# Design review: a minibinder against a Glycomyces DUF2267 protein

The target is a DUF2267 domain-containing protein from Glycomyces.

Target sequence: MNEPAIFRDAIRAVAFGDGATARRIHDDLDEAAHERLFAFAIAVMSVCIEHRFAEDATHEAFRAFANEMREDFRDADPPPKPLAVEVVLRGFAGEDHLLDEIPVEDQTVLRYPLIRKIVADDPELQAGFDGVLDQAEALLEAWAEQEP

Starting binder: MSPSELLAIVIALLRVYISLVRMKPNSKLIQRAKRFIRGLIKNFIKYLEKILDDDDDDDDDDDDDEYFVKDEKKFLKSKLKKANKKFFKIFLKN

Backbone model:
């Protein structure tokens, strides 16, 4: 099994809104692979957030983004909670203590909507998404080669 | 998400965190990813400790389904304790 290629395909499917492909890949993974994919998804999300808010990481910018996500994903099951989106963004920006103020389930559910929203809004990320995956994979390669 | 799945995610995130701590902090991405993953691990461990400890009822219930849950919970508590110890050892050092 070529796990890096499979993980890249799964996250690309999420980022470009191919839910059928994303579900198929996820259904085929064993339990251990799901945990590693979660870590890769967090790495991809981190690259996306850093790119999206590179020029404007104010609380006002995060709130506006959270409101856009609520509207864009109003039909999702479950729909993203704007406050949870704000907490995740602020946590990434340096207020990581805020993460223990929202339920774990509200955090885990956001990794894919955040990737999807940021990529959908950004033609540069769409055109260069392989570069996003490469950056995320580089973080995991350092982890994999230094396994304790 | 089950406690078993969440603990497995904590272990995977801990491996990434160890890697990030050993990297040179030469970009905002690395520094922010390190802090964010640290926060996720801390929050997930806190949540797991709460749900695993809150169910340590020693009452005399004869519910057979609870025997399977108690055995898995005991195993998860042991794995969580090891993961938490490793996490805080790294966290306090950095």
């Amino acid at each position: 099994m070529n796990e890096p290629a499979i993980f890249r395909d799964a996250i690309r499917a999420v980022a470009f809104g191919d839910g059928a492909t994303a579900r198929r890949i996820h259904d085929d993974l064993d339990e251990a692979a799901h945990e590693r994919l979660f870590a890769f998804a967090i790495a991809v999300m981190s690259v996306c957030i850093e790119h999206r808010f590179a020029e404007d990481a104010t609380h006002e910018a995060f709130r506006a983004f959270a409101n856009e996500m609520r509207e864009d994903f109003r039909d999702a099951d479950p729909p993203p909670k704007p406050l949870a989106v704000e907490v995740v963004l602020r946590g990434f920006a340096g207020e990581d203590h805020l993460l223990d103020e929202i339920p774990v389930e509200d955090q885990t559910v956001l990794r894919y909507p955040l990737i999807r929203k940021i990529v959908a809004d950004d033609p540069e990320l769409q055109a260069g998404f392989d570069g996003v995956l490469d950056q995320a994979e580089a973080l995991l390669e350092a982890w994999a080669e230094q396994e304790p | 998400m089950s406690p078993s799945e969440l603990l497995a995610i904590v272990i995977a995130l801990l491996r990434v965190y160890i890697s990030l701590v050993r990297m040179k902090p030469n970009s905002k991405l690395i520094q922010r990813a390190k802090r964010f993953i640290r926060g996720l691990i801390k929050n997930f461990i806190k949540y797991l400790e709460k749900i695993l400890d809150d169910d340590d009822d020693d009452d005399d219930d004869d519910d057979d389904d609870e025997y399977f849950v108690k055995d898995e919970k005991k195993f998860l508590k042991s794995k969580l304790k090891k993961a938490n110890k490793k996490f805080f050892k790294i966290f306090l050092k950095n």

Every structure and binding effect described here is computed, not measured.

## Helix 1 and the target's C-terminal region

Step 1 substitutes R15→L and L20→F, and predicted binding drops. In the starting binder, R15 lies against target W143, makes a backbone hydrogen bond to it and forms a salt bridge with target E147, while binder L20 grazes target L139. The variant cannot be placed reliably, so the loss is not traceable to either substitution. The start remains the running best.

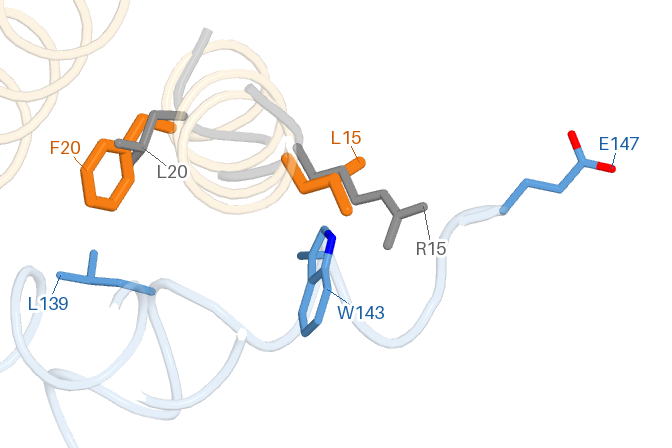
R15→L and L20→F beside target L139, W143 and E147, with old side chains gray, new ones orange and target residues blue. Each close-up shows one of several predicted models, with close polar atoms joined by dashes; the description keeps to bonds found in a majority of the models.

Step 2 assesses R22→Q, whose modelled binding is weaker than that of the running best. The binder's arginine rests against target Q146. The shorter, neutral glutamine may give up reach or a useful charge near this acidic target, but no dependable structure confirms that. R22 stays.

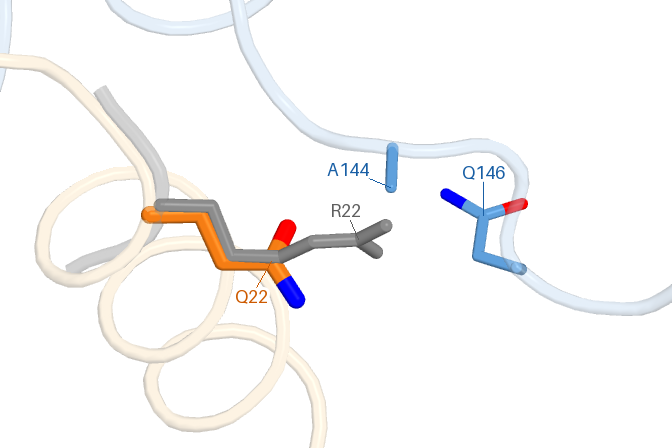
R22→Q near target A144 and Q146.

With V16→L in place at step 3, the binder is predicted to outbind the running best by a wide margin. Valine contacts target W143, whereas leucine reaches target I42, L139 and L140. The extra carbon plausibly lets it bridge hydrophobic surfaces from separate parts of the target chain. Binder S19 also gains a hydrogen bond to the target's L139 backbone, although binder N43 and Y47 lose theirs to target Q107 and E105. L16 is carried forward.

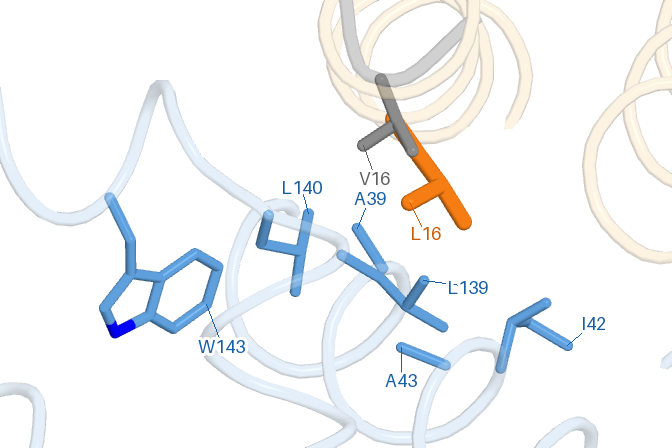
V16→L among target I42, L139, L140 and W143.

With A12→G and R15→I at step 4, the modelled complex seems more tightly bound. In the running best, binder R15 now sits near target R36, a like charge. Isoleucine removes that pairing and settles against target A39 and W143. Binder A12 leans on target E35, while glycine only brushes E35 and A39. Binder I11, L16 and I18 gain contacts with target E35, A43 and W143, respectively. Less repulsion and a closer-seated helix may both contribute, and both substitutions are kept.

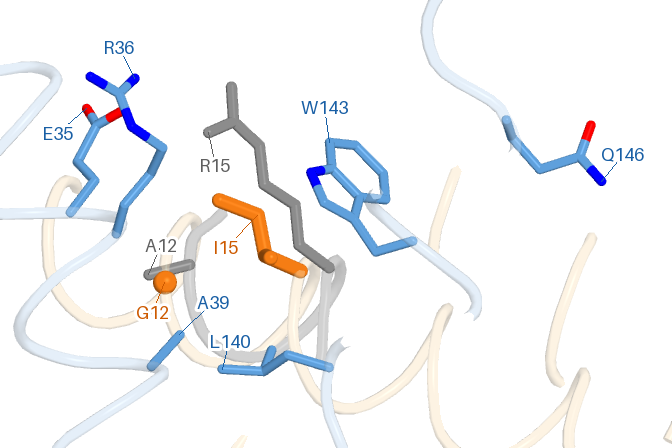
A12→G and R15→I facing target E35, R36, A39 and W143.

Step 5 pairs I18→A with S19→A and is expected to lose heavily on binding against the running best. Both original residues touch target W143, and the serine hydrogen-bonds to the backbone of target L139, A142 and W143. Alanines offer less nonpolar surface than isoleucine and no hydroxyl, which could explain why no reliable complex emerges. Neither is adopted.

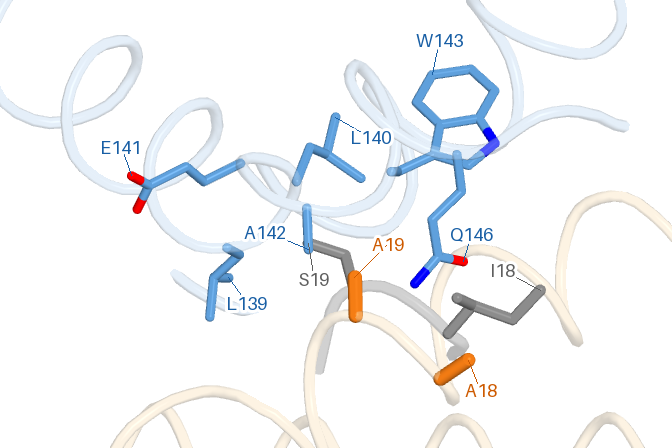
I18→A and S19→A beside target L139, L140, A142 and W143.

## Helix 2 and the surfaces around target V47 and V104

Given L29→R and Y47→F at step 6, predicted binding drops sharply, and the pair is discarded. Binder L29 nestles among target S46, V47, E50 and L139, and binder Y47 lies on target V104. A charged arginine may suit the partly nonpolar site poorly despite nearby E50, though the variant's placement is too uncertain to tell.

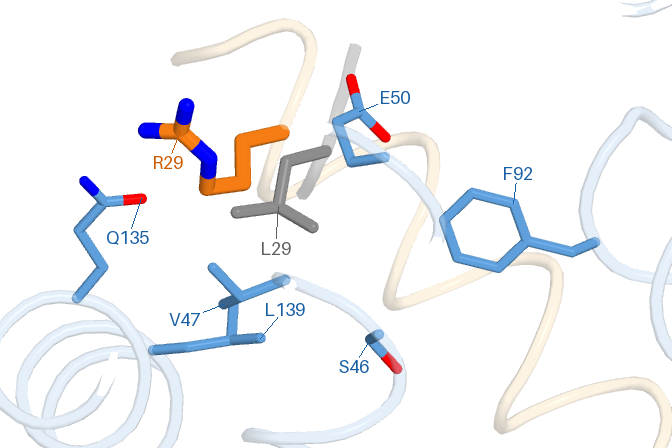
L29→R among target S46, V47, E50 and L139.

Step 7 assesses Y47→F alone, and its computed binding is weaker than that of the running best. Either ring contacts target V104, so the local packing does not explain the loss. Farther off, helix 1 contacts shift, with binder I15 and I18 leaving target W143. Y47 stays, and the milder decline suggests that L29→R adds to the damage in step 6.

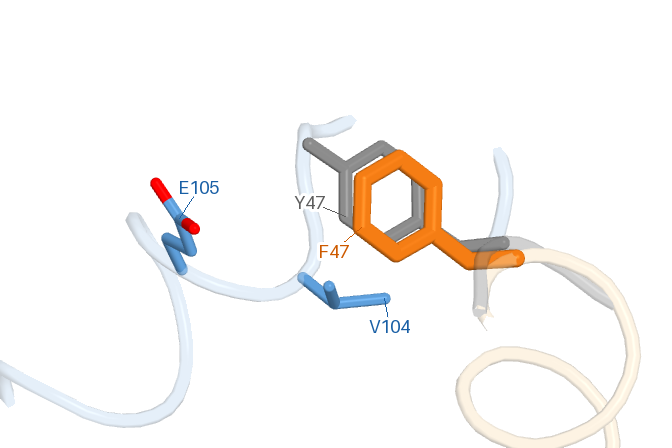
Y47→F next to target V104 and E105.

With A8→E and F44→Y in place at step 8, the binder is predicted to outbind the running best. Tyrosine keeps phenylalanine's contacts with target V104 and T108, adds target Q107, and hydrogen-bonds to the V104 and T108 backbone and the T108 side chain. Binder E8 meets target E35 more fully than alanine does, but brings a like charge near target E31. The hydrogen bonds are an appealing explanation, though neither substitution is tested alone. Both are carried forward.

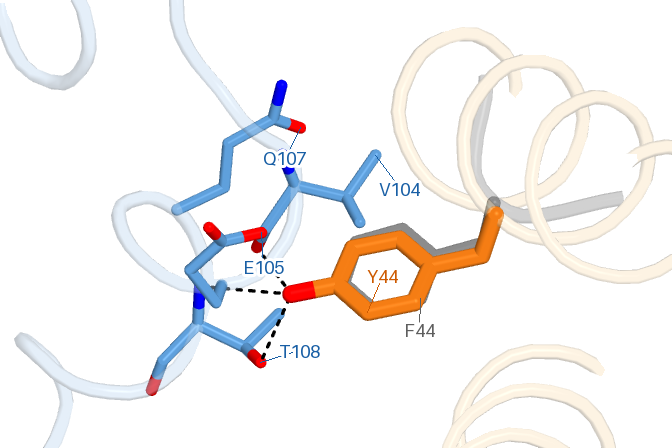
F44→Y against target V104, Q107 and T108.

With L29→F and L40→M at step 9, the complex is predicted to be far more loosely bound. Binder L29 occupies the site by target V47, and binder L40 sits against target L99, Q107 and T108. A bulky ring and a flexible methionine may fit less well than the leucines, but there is no trustworthy arrangement to inspect. Both leucines stay.

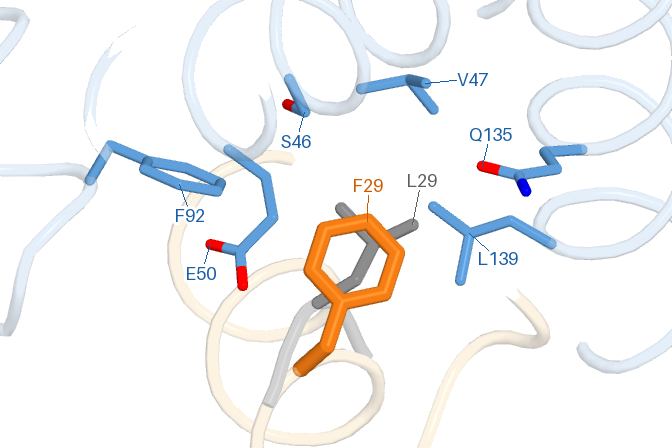
L29→F near target S46, V47, E50 and L139.

Step 10 combines S19→A with L29→F and is expected to lose badly to the running best. Besides enlarging the side chain by target V47, it removes the binder hydroxyl at the target's L139 backbone. The binding mode is unresolved, either substitution could be responsible, and neither is kept.

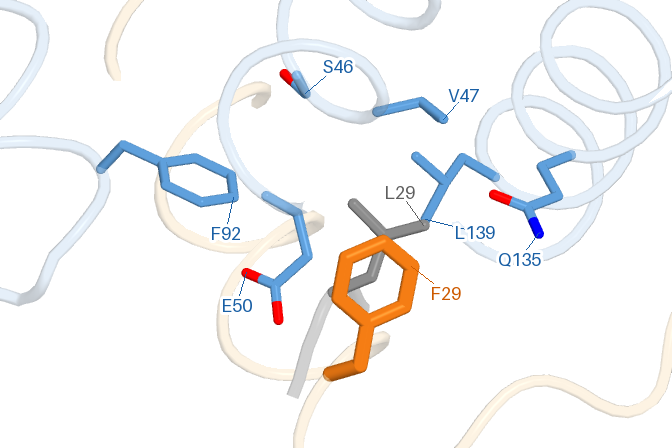
L29→F with target V47, F92, Q135 and L139 around it.

## Helix 2 and the stretch around target L99

Given L29→F and N43→Q at step 11, predicted binding drops. The phenylalanine retains leucine's partners and adds target F92. Binder N43 hydrogen-bonds to target D100 and the L99 backbone; glutamine keeps the latter bond and trades the former for bonds to target Q107 and the I102 backbone. However, binder I15, L16 and I37 lose contact with target E35, L139 and I42, respectively. The larger side chains may gain locally while unseating their surroundings, and the running best stands.

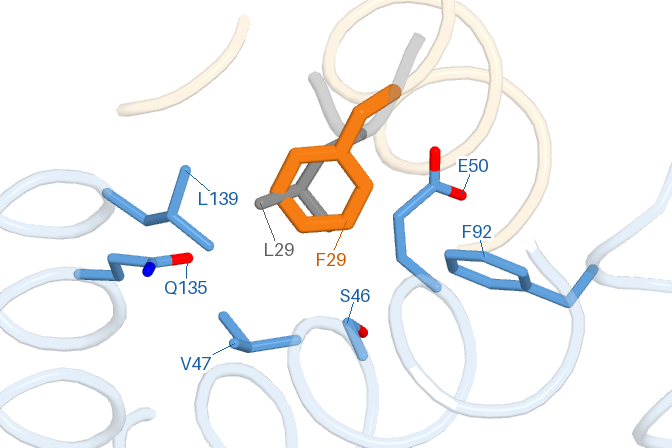
L29→F beside target S46, V47, E50, F92 and L139.

Step 12 assesses N43→Q with Y67→K, and modelled binding is weaker than that of the running best. Glutamine preserves asparagine's hydrogen bonds and adds one to target Q107, but binder L40 loses target T108 and binder Y44 loses its bond to that residue's backbone. Binder position 67, in helix 3, has no lasting target contact with either side chain. Suspicion therefore falls on glutamine, although an indirect effect of lysine is possible. Neither is kept.

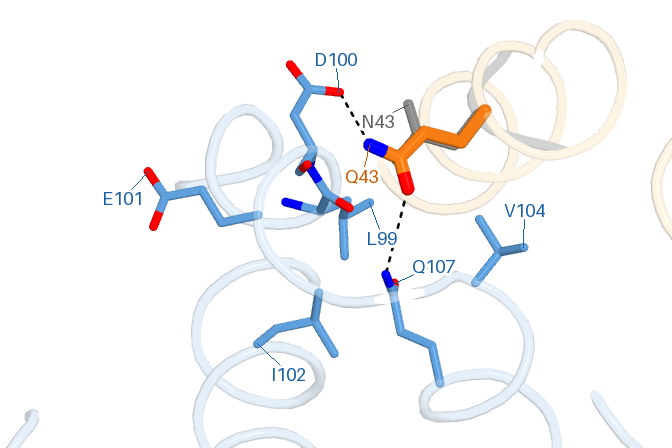
N43→Q near target L99, D100, V104 and Q107.

With S19→A and N43→Q in place at step 13, the binder is predicted to fall far short of the running best. The original residues bond to the target backbone at L139 and L99, and the variant finds no well-defined position. It is set aside. Every variant carrying S19→A has fared much worse, which points to a role for the hydroxyl without isolating it.

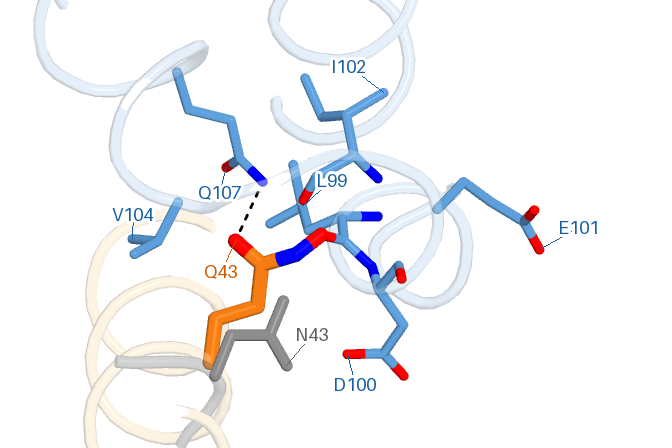
N43→Q alongside target L99, D100, I102 and Q107.

## The target's E35 edge and hydrophobic center

With E8→N and F36→L at step 14, the computed complex seems more loosely bound. Asparagine replaces the like-charge pairing at target E31 with a hydrogen bond. Binder F36 spans target M45, V88, G91, F92 and L99, whereas leucine reaches only F92 and L99. An underfilled pocket is a plausible cause, though binder I15 also loses its target contacts. Both substitutions are dropped.

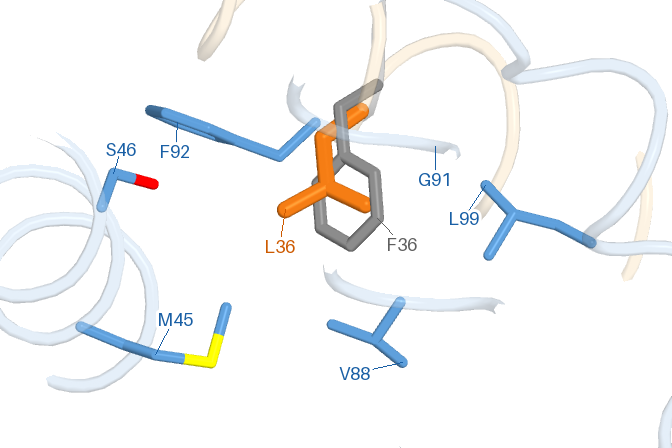
F36→L among target M45, V88, G91, F92 and L99.

Step 15 makes E8→L and G12→A and is predicted to lose on binding against the running best. Leucine lies against target E31 and E35 without glutamate's charge, and alanine, like glycine, only skims the target near E35 and A39. Binder I11 and I15 both lose target E35, so the added methyl may hold the helix slightly away, but the two effects cannot be separated. E8 and G12 stay.

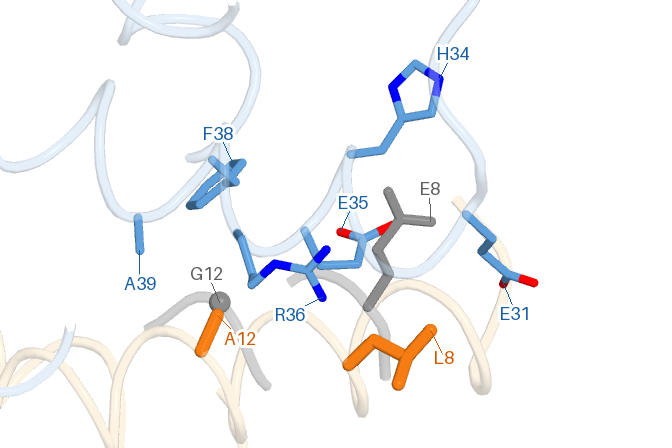
E8→L and G12→A facing target E31, E35, R36 and A39.

Given L16→F and Y44→F at step 16, predicted binding drops steeply, and neither is kept. Binder F16 meets the same target residues as leucine, namely I42, A43, L139 and L140, yet neighboring binder I15 loses its contacts, possibly through crowding. Binder F44 still touches target V104 and T108 but gives up target Q107 and all of tyrosine's hydrogen bonds. Either change could contribute.

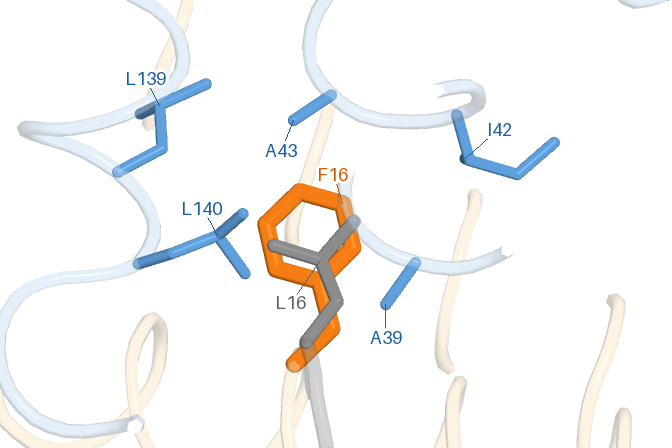
L16→F among target I42, A43, L139 and L140.

## The whole interface

The best design comes from step 8 and carries A8→E, A12→G, R15→I, V16→L and F44→Y. Its interface is modelled with confidence, and its predicted binding is far better than that of the start.

Final binder: MSPSELLEIVIGLLILYISLVRMKPNSKLIQRAKRFIRGLIKNYIKYLEKILDDDDDDDDDDDDDEYFVKDEKKFLKSKLKKANKKFFKIFLKN

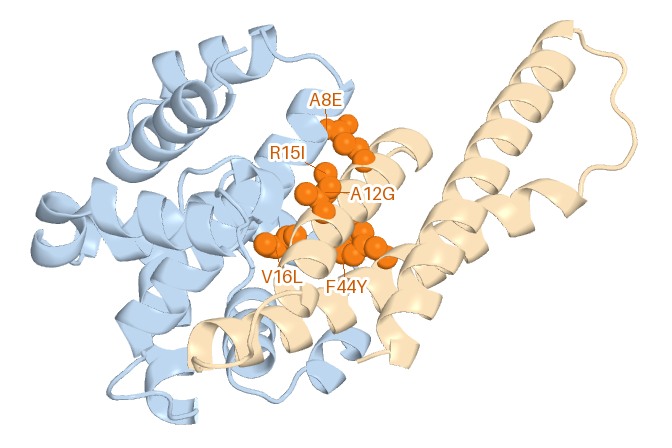
The final complex, with the target pale blue, the binder pale orange and side chains that differ from the start as orange spheres.

On binder helix 1, the predictions favor leucine at 16 against target I42, L139 and L140, the only gain traced to a single substitution. They also favor serine at 19 to bond with the target backbone, and glycine at 12 together with a nonpolar isoleucine at 15 near target R36 and A39. The separate value of binder E8 is unsettled.

On helix 2, they favor leucines at 29 and 40, phenylalanine at 36 in the pocket by target M45 and F92, a short amide at 43 by target L99, and tyrosines at 44 and 47 near target V104.

They disfavor binder R22→Q and Y47→F, each tested alone. Paired substitutions also argue against enlarging binder L16, L29 or N43, shrinking F36, or removing the hydroxyl of S19 or Y44. Extra local contacts do not ensure better predicted binding when packing elsewhere along the helices is lost.